The binder covered a largely helical surface of the regulatory protein SoxS, where aromatic and aliphatic side chains lay among polar and charged ones.

Target sequence: MVEKSSVGSNDLIYQTVSYISANFKKKFSLEEMAKDLGVSKYVLSRLFSKTFHRNFNQYLNDARLNYACHRLENTSDSITNICLDSGFESQRTFNRVFKERYKISPSDYRSTCVKEMLS

Starting minibinder, 78 residues: MKTLEEKIEEFEEKLRKEIAARFERAKTPEDKKEAKRYFRYLRRKLRKLARQAPEDSEEAKRIKKLLRVIQLVLFILQ

Binder helix 1 lay against target Tyr14 and its neighbours, while helix 3 ran from target Val17 past Tyr59 to Tyr102. All structures and effects described here were computed, and none was confirmed by experiment. Each mutant was compared with its parent, the best design up to that point.

## Mutant 1: F23Y

Phe23, in binder helix 1, rested against target Thr51 and Phe52. The prediction for F23Y was essentially unaltered binding, and the parent was kept. Tyrosine met the same residues, suggesting that its hydroxyl was tolerated but added little.

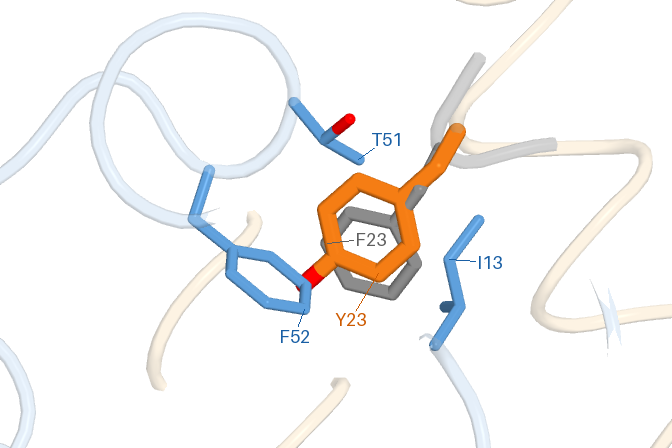
F23Y beside target Ile13, Thr51 and Phe52, with the old side chain gray, the new one orange and target residues blue. Each close-up shows one of several predicted models, with close polar atoms joined by dashes; the text follows the consensus of the predictions, so the two can differ.

## Mutant 2: L72I and F75L

In binder helix 3, Leu72 sat among target Ile20, Ser21, Tyr59 and Ala63, and Phe75 covered target Asp62, Leu65, Asn66, Arg101 and Tyr102. The binder was changed by L72I and F75L. What followed was a predicted impairment of binding. Ile72 traded target Ile20 for Val17, while Leu75 reached only Asp62. Losing the broad ring was a plausible cause, although neither substitution was tested alone.

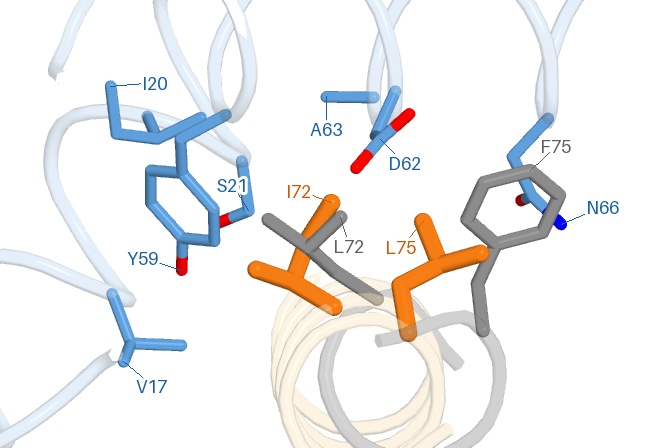
L72I and F75L with target Val17, Ile20, Tyr59, Asp62 and Asn66.

## Mutant 3: R16F and V69Q

Binder Arg16, in helix 1, formed a salt bridge with target Asp11 and leaned on Tyr14; Val69, in helix 3, touched target Val17 and Ser18. When R16F and V69Q were applied, predicted binding went down sharply. Phe16 met target Tyr14 and Val17 without the salt bridge, Gln69 hydrogen-bonded to target Ser18, and binder Leu15 lost Tyr14. A ring crowding this patch, or a polar amide against target Val17, may have been responsible.

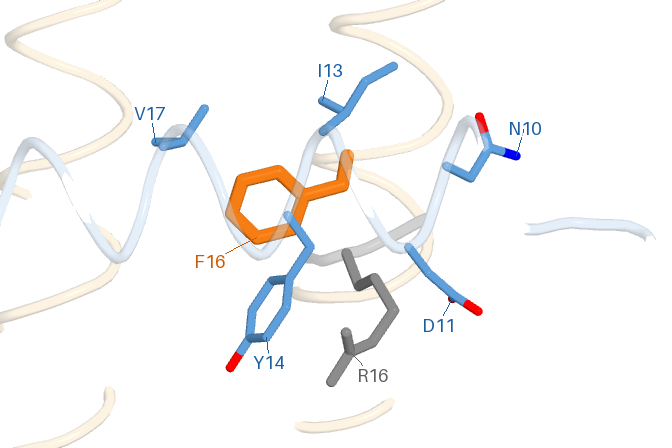
R16F with target Asp11, Tyr14 and Val17.

## Mutant 4: E24Y and F75S

Binder Glu24, in helix 1, hydrogen-bonded to target Ser9 and touched Ile13, while Phe75 covered the patch around target Leu65. With E24Y and F75S, modelled binding came out weaker than for the parent. Tyr24 only grazed target Asn10. Ser75 hydrogen-bonded to target Asn66 and Arg101, and through its backbone to Arg54. These bonds apparently could not repay what the two positions had lost.

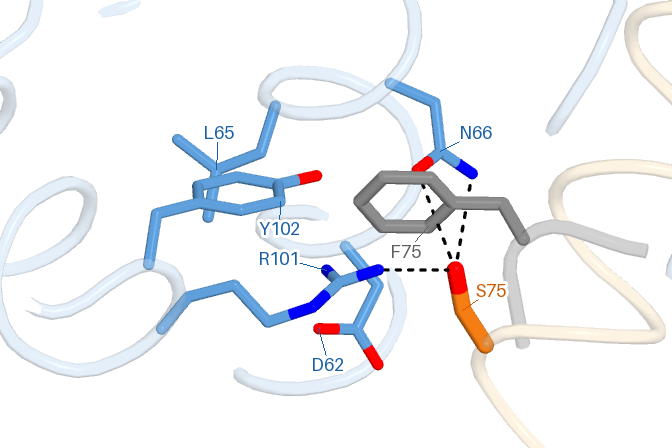
F75S with target Asp62, Leu65, Asn66, Arg101 and Tyr102.

## Mutant 5: I19M

Ile19, in binder helix 1, touched only target Tyr14. In the I19M variant, the predicted interaction was strengthened, and this mutant became the parent. Met19 kept target Tyr14 and added Ile13 and Val17, probably because its longer, flexible chain could spread over nonpolar surface beyond the reach of isoleucine.

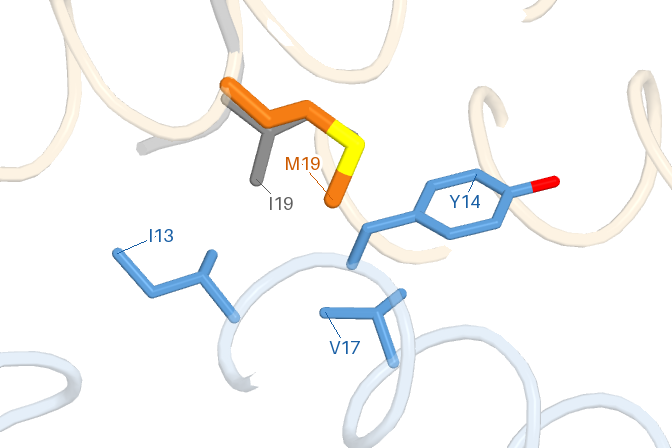
I19M with target Ile13, Tyr14 and Val17.

## Mutant 6: L15A and A20L

In binder helix 1, Leu15 lay against target Tyr14 and Ala20 against target Asn10. The prediction for L15A with A20L was severely impaired binding. Ala15 made no lasting contact, Leu20 merely brushed target Asp11, and binder Glu12 lost its hold on Tyr14. Trimming the leucine may have uncovered that ring, or bulk at position 20 may have displaced the helix.

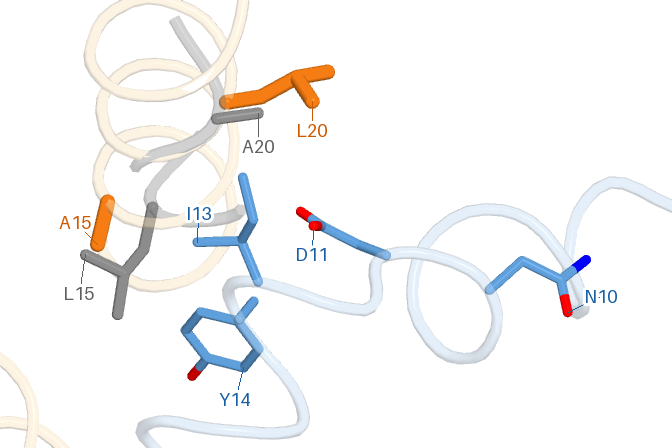
L15A and A20L with target Asn10, Asp11, Ile13 and Tyr14.

## Mutant 7: L72Y

In this parent, binder Leu72 nestled among target Val17, Ile20, Ser21, Tyr59 and Ala63. The binder was changed by L72Y, and a large loss of computed binding followed. Tyr72 hydrogen-bonded to the backbone of target Tyr59 and reached Asp62, but left Ile20 and Ser21, while binder Phe75 lost target Leu65. The ring seemed too large to sit where leucine had.

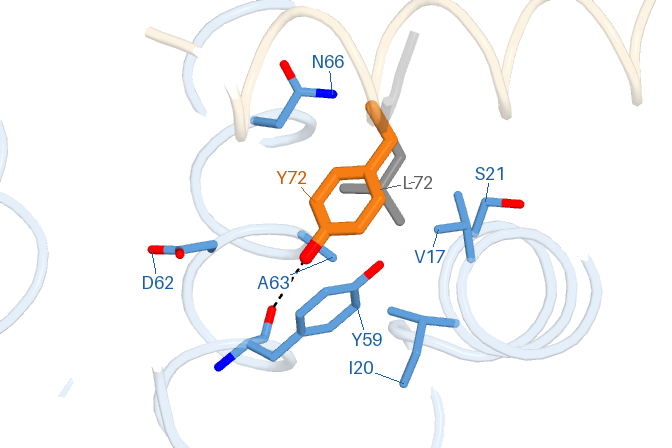
L72Y with target Ile20, Ser21, Tyr59 and Asp62.

## Mutant 8: R68K and V69F

In binder helix 3, Arg68 skimmed target Ser21, and Val69 met target Tyr14 and Ser18. When R68K and V69F were applied, predicted binding went down. Lys68 stayed peripheral. Phe69 added target Val17, but binder Met19 lost target Tyr14 and binder Leu72 lost target Tyr59, suggesting that the ring disturbed its neighbours.

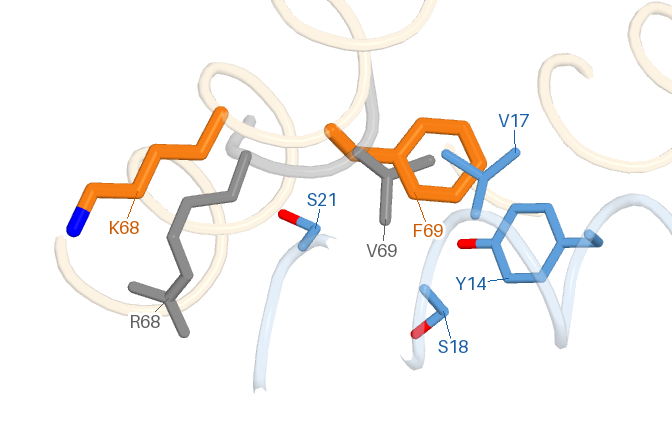
R68K and V69F with target Tyr14, Val17, Ser18 and Ser21.

## Mutant 9: Q71N

Gln71, in binder helix 3, made only glancing contact with target Asn66. With Q71N, modelled binding came out about equal to that of the parent, which was retained. The shorter amide was just as marginal, so this position probably contributed little.

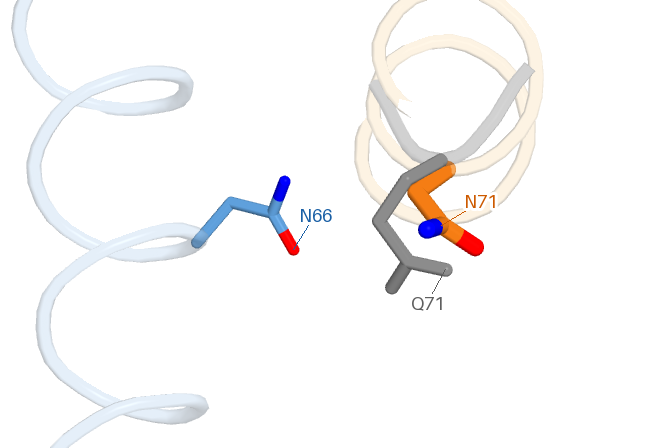
Q71N beside target Asn66.

## Mutant 10: R16K and M19S

Binder Arg16 paired with target Asp11 and touched Tyr14, while Met19 spanned target Ile13, Tyr14 and Val17. In the variant carrying R16K and M19S, the predicted interaction was greatly weakened. Lys16 kept Tyr14 but made no salt bridge, and Ser19 scarcely reached Ile13 and Tyr14. A small polar residue probably left this nonpolar patch uncovered, though the substitutions were not separated.

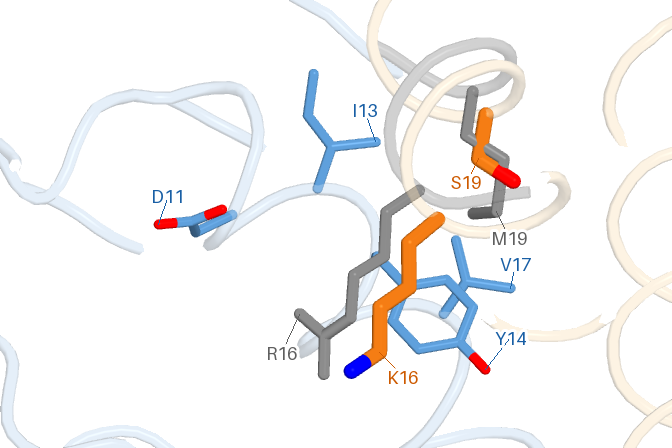
R16K and M19S with target Asp11, Ile13, Tyr14 and Val17.

## Mutant 11: R16F and L72V

Binder Arg16 engaged target Asp11 and Tyr14, and Leu72 filled the site between target Ile20 and Tyr59. The prediction for R16F with L72V was much poorer binding. The binder could not be placed reliably, so no contacts were available to explain the loss.

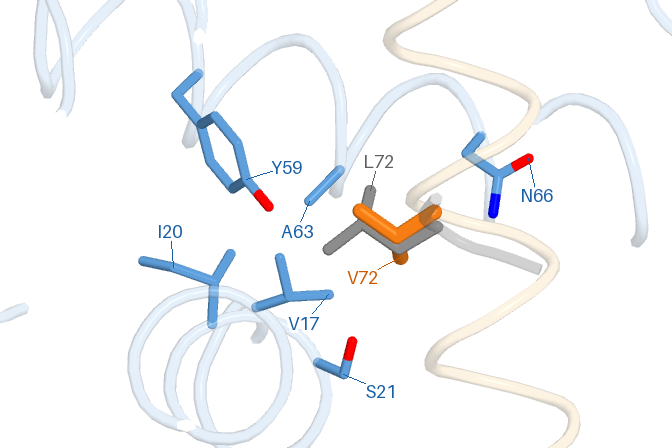
L72V with target Val17, Ile20, Ser21, Tyr59 and Ala63.

## Mutant 12: R16I

The binder was changed by R16I alone, replacing the arginine that met target Asp11 and Tyr14. No net effect on computed binding followed, and the parent stood. Ile16 kept Tyr14 without the salt bridge. That charge pair therefore seemed dispensable, which made M19S the likelier source of the loss in mutant 10.

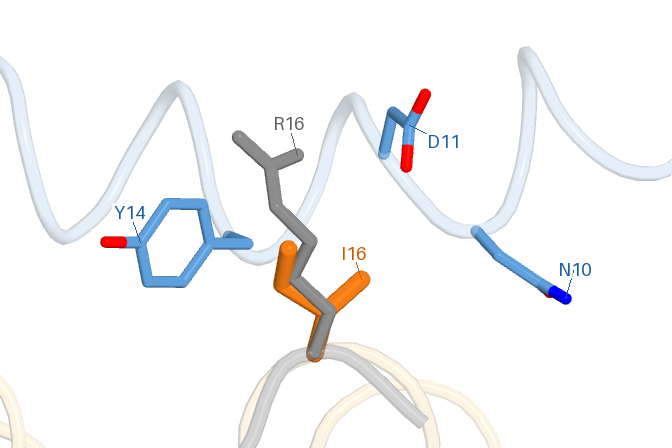
R16I with target Asn10, Asp11 and Tyr14.

## Mutant 13: F23L and I76Q

Binder Phe23 lay against target Ile13, Thr51 and Phe52, and Ile76, near the end of helix 3, touched target Tyr59. When F23L and I76Q were applied, predicted binding went up, and both joined I19M in the new parent. Leu23 only brushed the residues that the ring had covered. Gln76 lay against target Arg54, Tyr59 and Asp62, hydrogen-bonding to the arginine and aspartate. An amide, both donor and acceptor, may have suited this charged edge, but neither substitution could be credited alone.

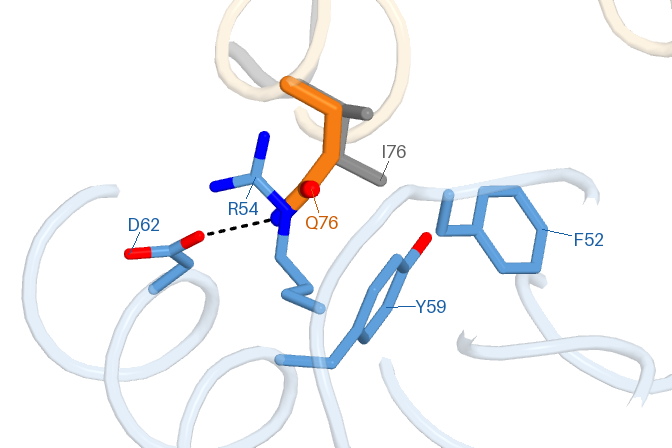
I76Q with target Phe52, Arg54, Tyr59 and Asp62.

## Mutant 14: E12Y

Glu12, in binder helix 1, rested on target Tyr14 and hydrogen-bonded to it. With E12Y, modelled binding came out far weaker than for the parent. Tyr12 found no stable contact, binder Leu15 lost target Tyr14, and binder Met19 lost target Ile13 and Val17. The glutamate, a good acceptor for a tyrosine hydroxyl, probably helped seat this stretch of helix.

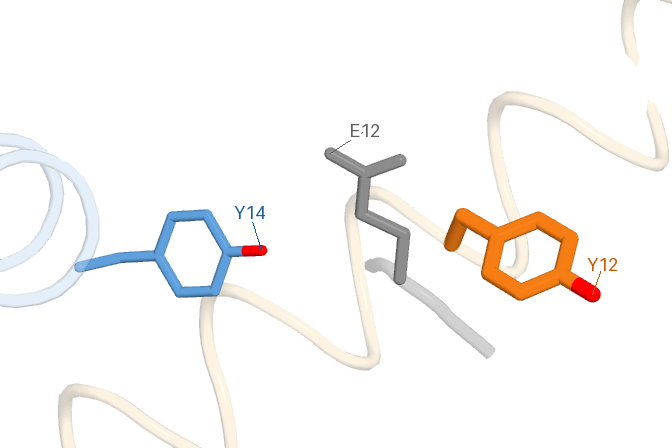
E12Y beside target Tyr14.

## Mutant 15: R68K

Binder Arg68 lay at the rim, just reaching target Ser21. In the R68K variant, the predicted interaction was preserved, and the parent was kept. Lysine made the same faint contact. Although the parent differed, this pointed to V69F as the likely liability in mutant 8.

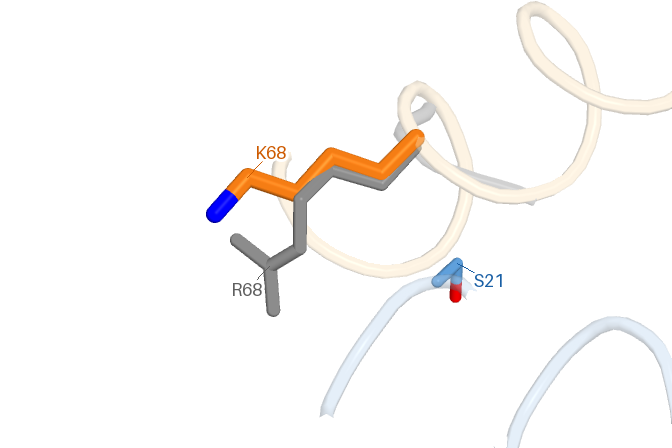
R68K beside target Ser21.

## Mutant 16: Q76H

Binder Gln76 hydrogen-bonded to target Arg54 and Asp62 and touched Tyr59. The prediction for Q76H was roughly unaltered binding, so glutamine stayed. His76 gave up those bonds and settled against target Phe52 and Tyr59. Either aromatic packing compensated, or the bonds mattered little and F23L had contributed to the earlier gain.

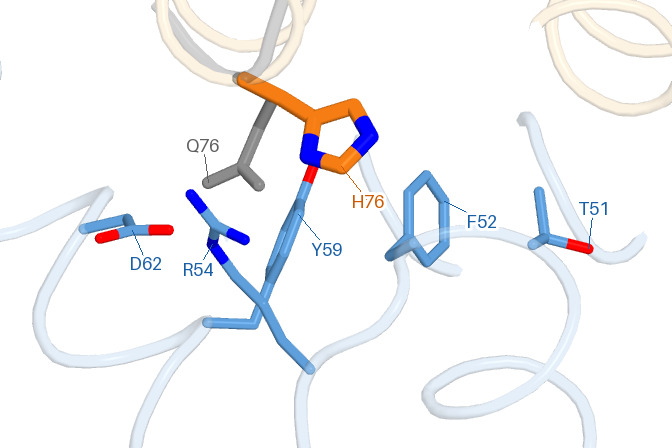
Q76H with target Phe52, Arg54, Tyr59 and Asp62.

## Mutant 17: L72Q and F75Y

Binder Leu72 occupied the site between target Ile20 and Tyr59, and Phe75 the patch around target Leu65. The binder was changed by L72Q and F75Y, and a fall in predicted binding followed. Gln72 lost target Ile20 and Ser21; Tyr75 hydrogen-bonded to target Tyr102 but lost Leu65. Added polarity at either position may have cost more in packing than it returned.

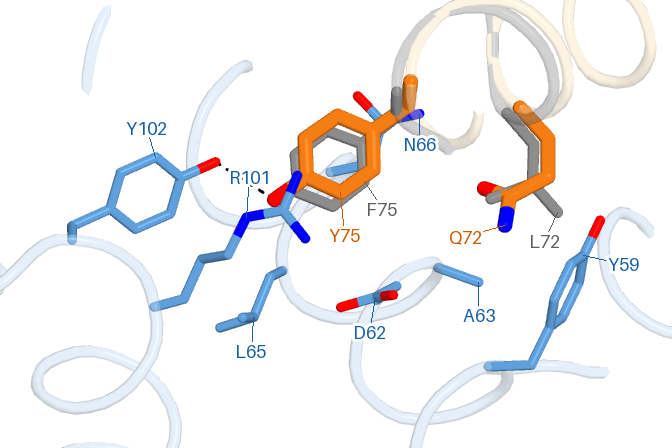
L72Q and F75Y with target Tyr59, Ala63, Leu65 and Tyr102.

## The resulting design and the target's preferences

The best design was mutant 13, which carried I19M, F23L and I76Q. It was predicted to bind far better than the starting design, with a confidently modelled interface.

Final sequence: MKTLEEKIEEFEEKLRKEMAARLERAKTPEDKKEAKRYFRYLRRKLRKLARQAPEDSEEAKRIKKLLRVIQLVLFQLQ

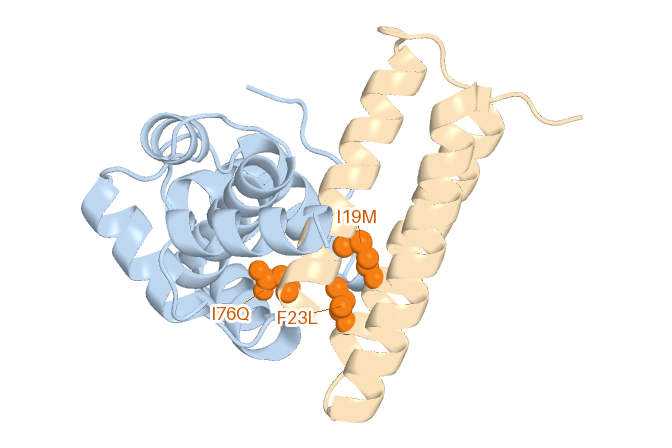
The final complex, with the target pale blue, the binder pale orange and the side chains changed from the start as orange spheres.

On binder helix 1, the predictions favored enclosing target Tyr14, with Glu12 as a hydrogen-bond acceptor, Leu15 as nonpolar cover and the long, flexible Met19 extending to target Ile13 and Val17. On helix 3, they favored a compact Val69, an aliphatic Leu72 reaching target Ile20, and the Phe75 ring over target Leu65 and its neighbours. Glutamine or histidine served about equally at binder position 76, both alongside Leu23. The preferences at positions 15, 69 and 75 rested on paired substitutions and were less certain.

Binder positions 68 and 71 tolerated conservative substitutions, and position 16 accepted isoleucine. The predictions disfavored tyrosine at 12 or 72, as well as mutants that shrank 15, 19 or 75 or added bulk at 20 or 69. Mutants that gained hydrogen bonds while giving up packing at 72 or 75 were consistently predicted to bind less well.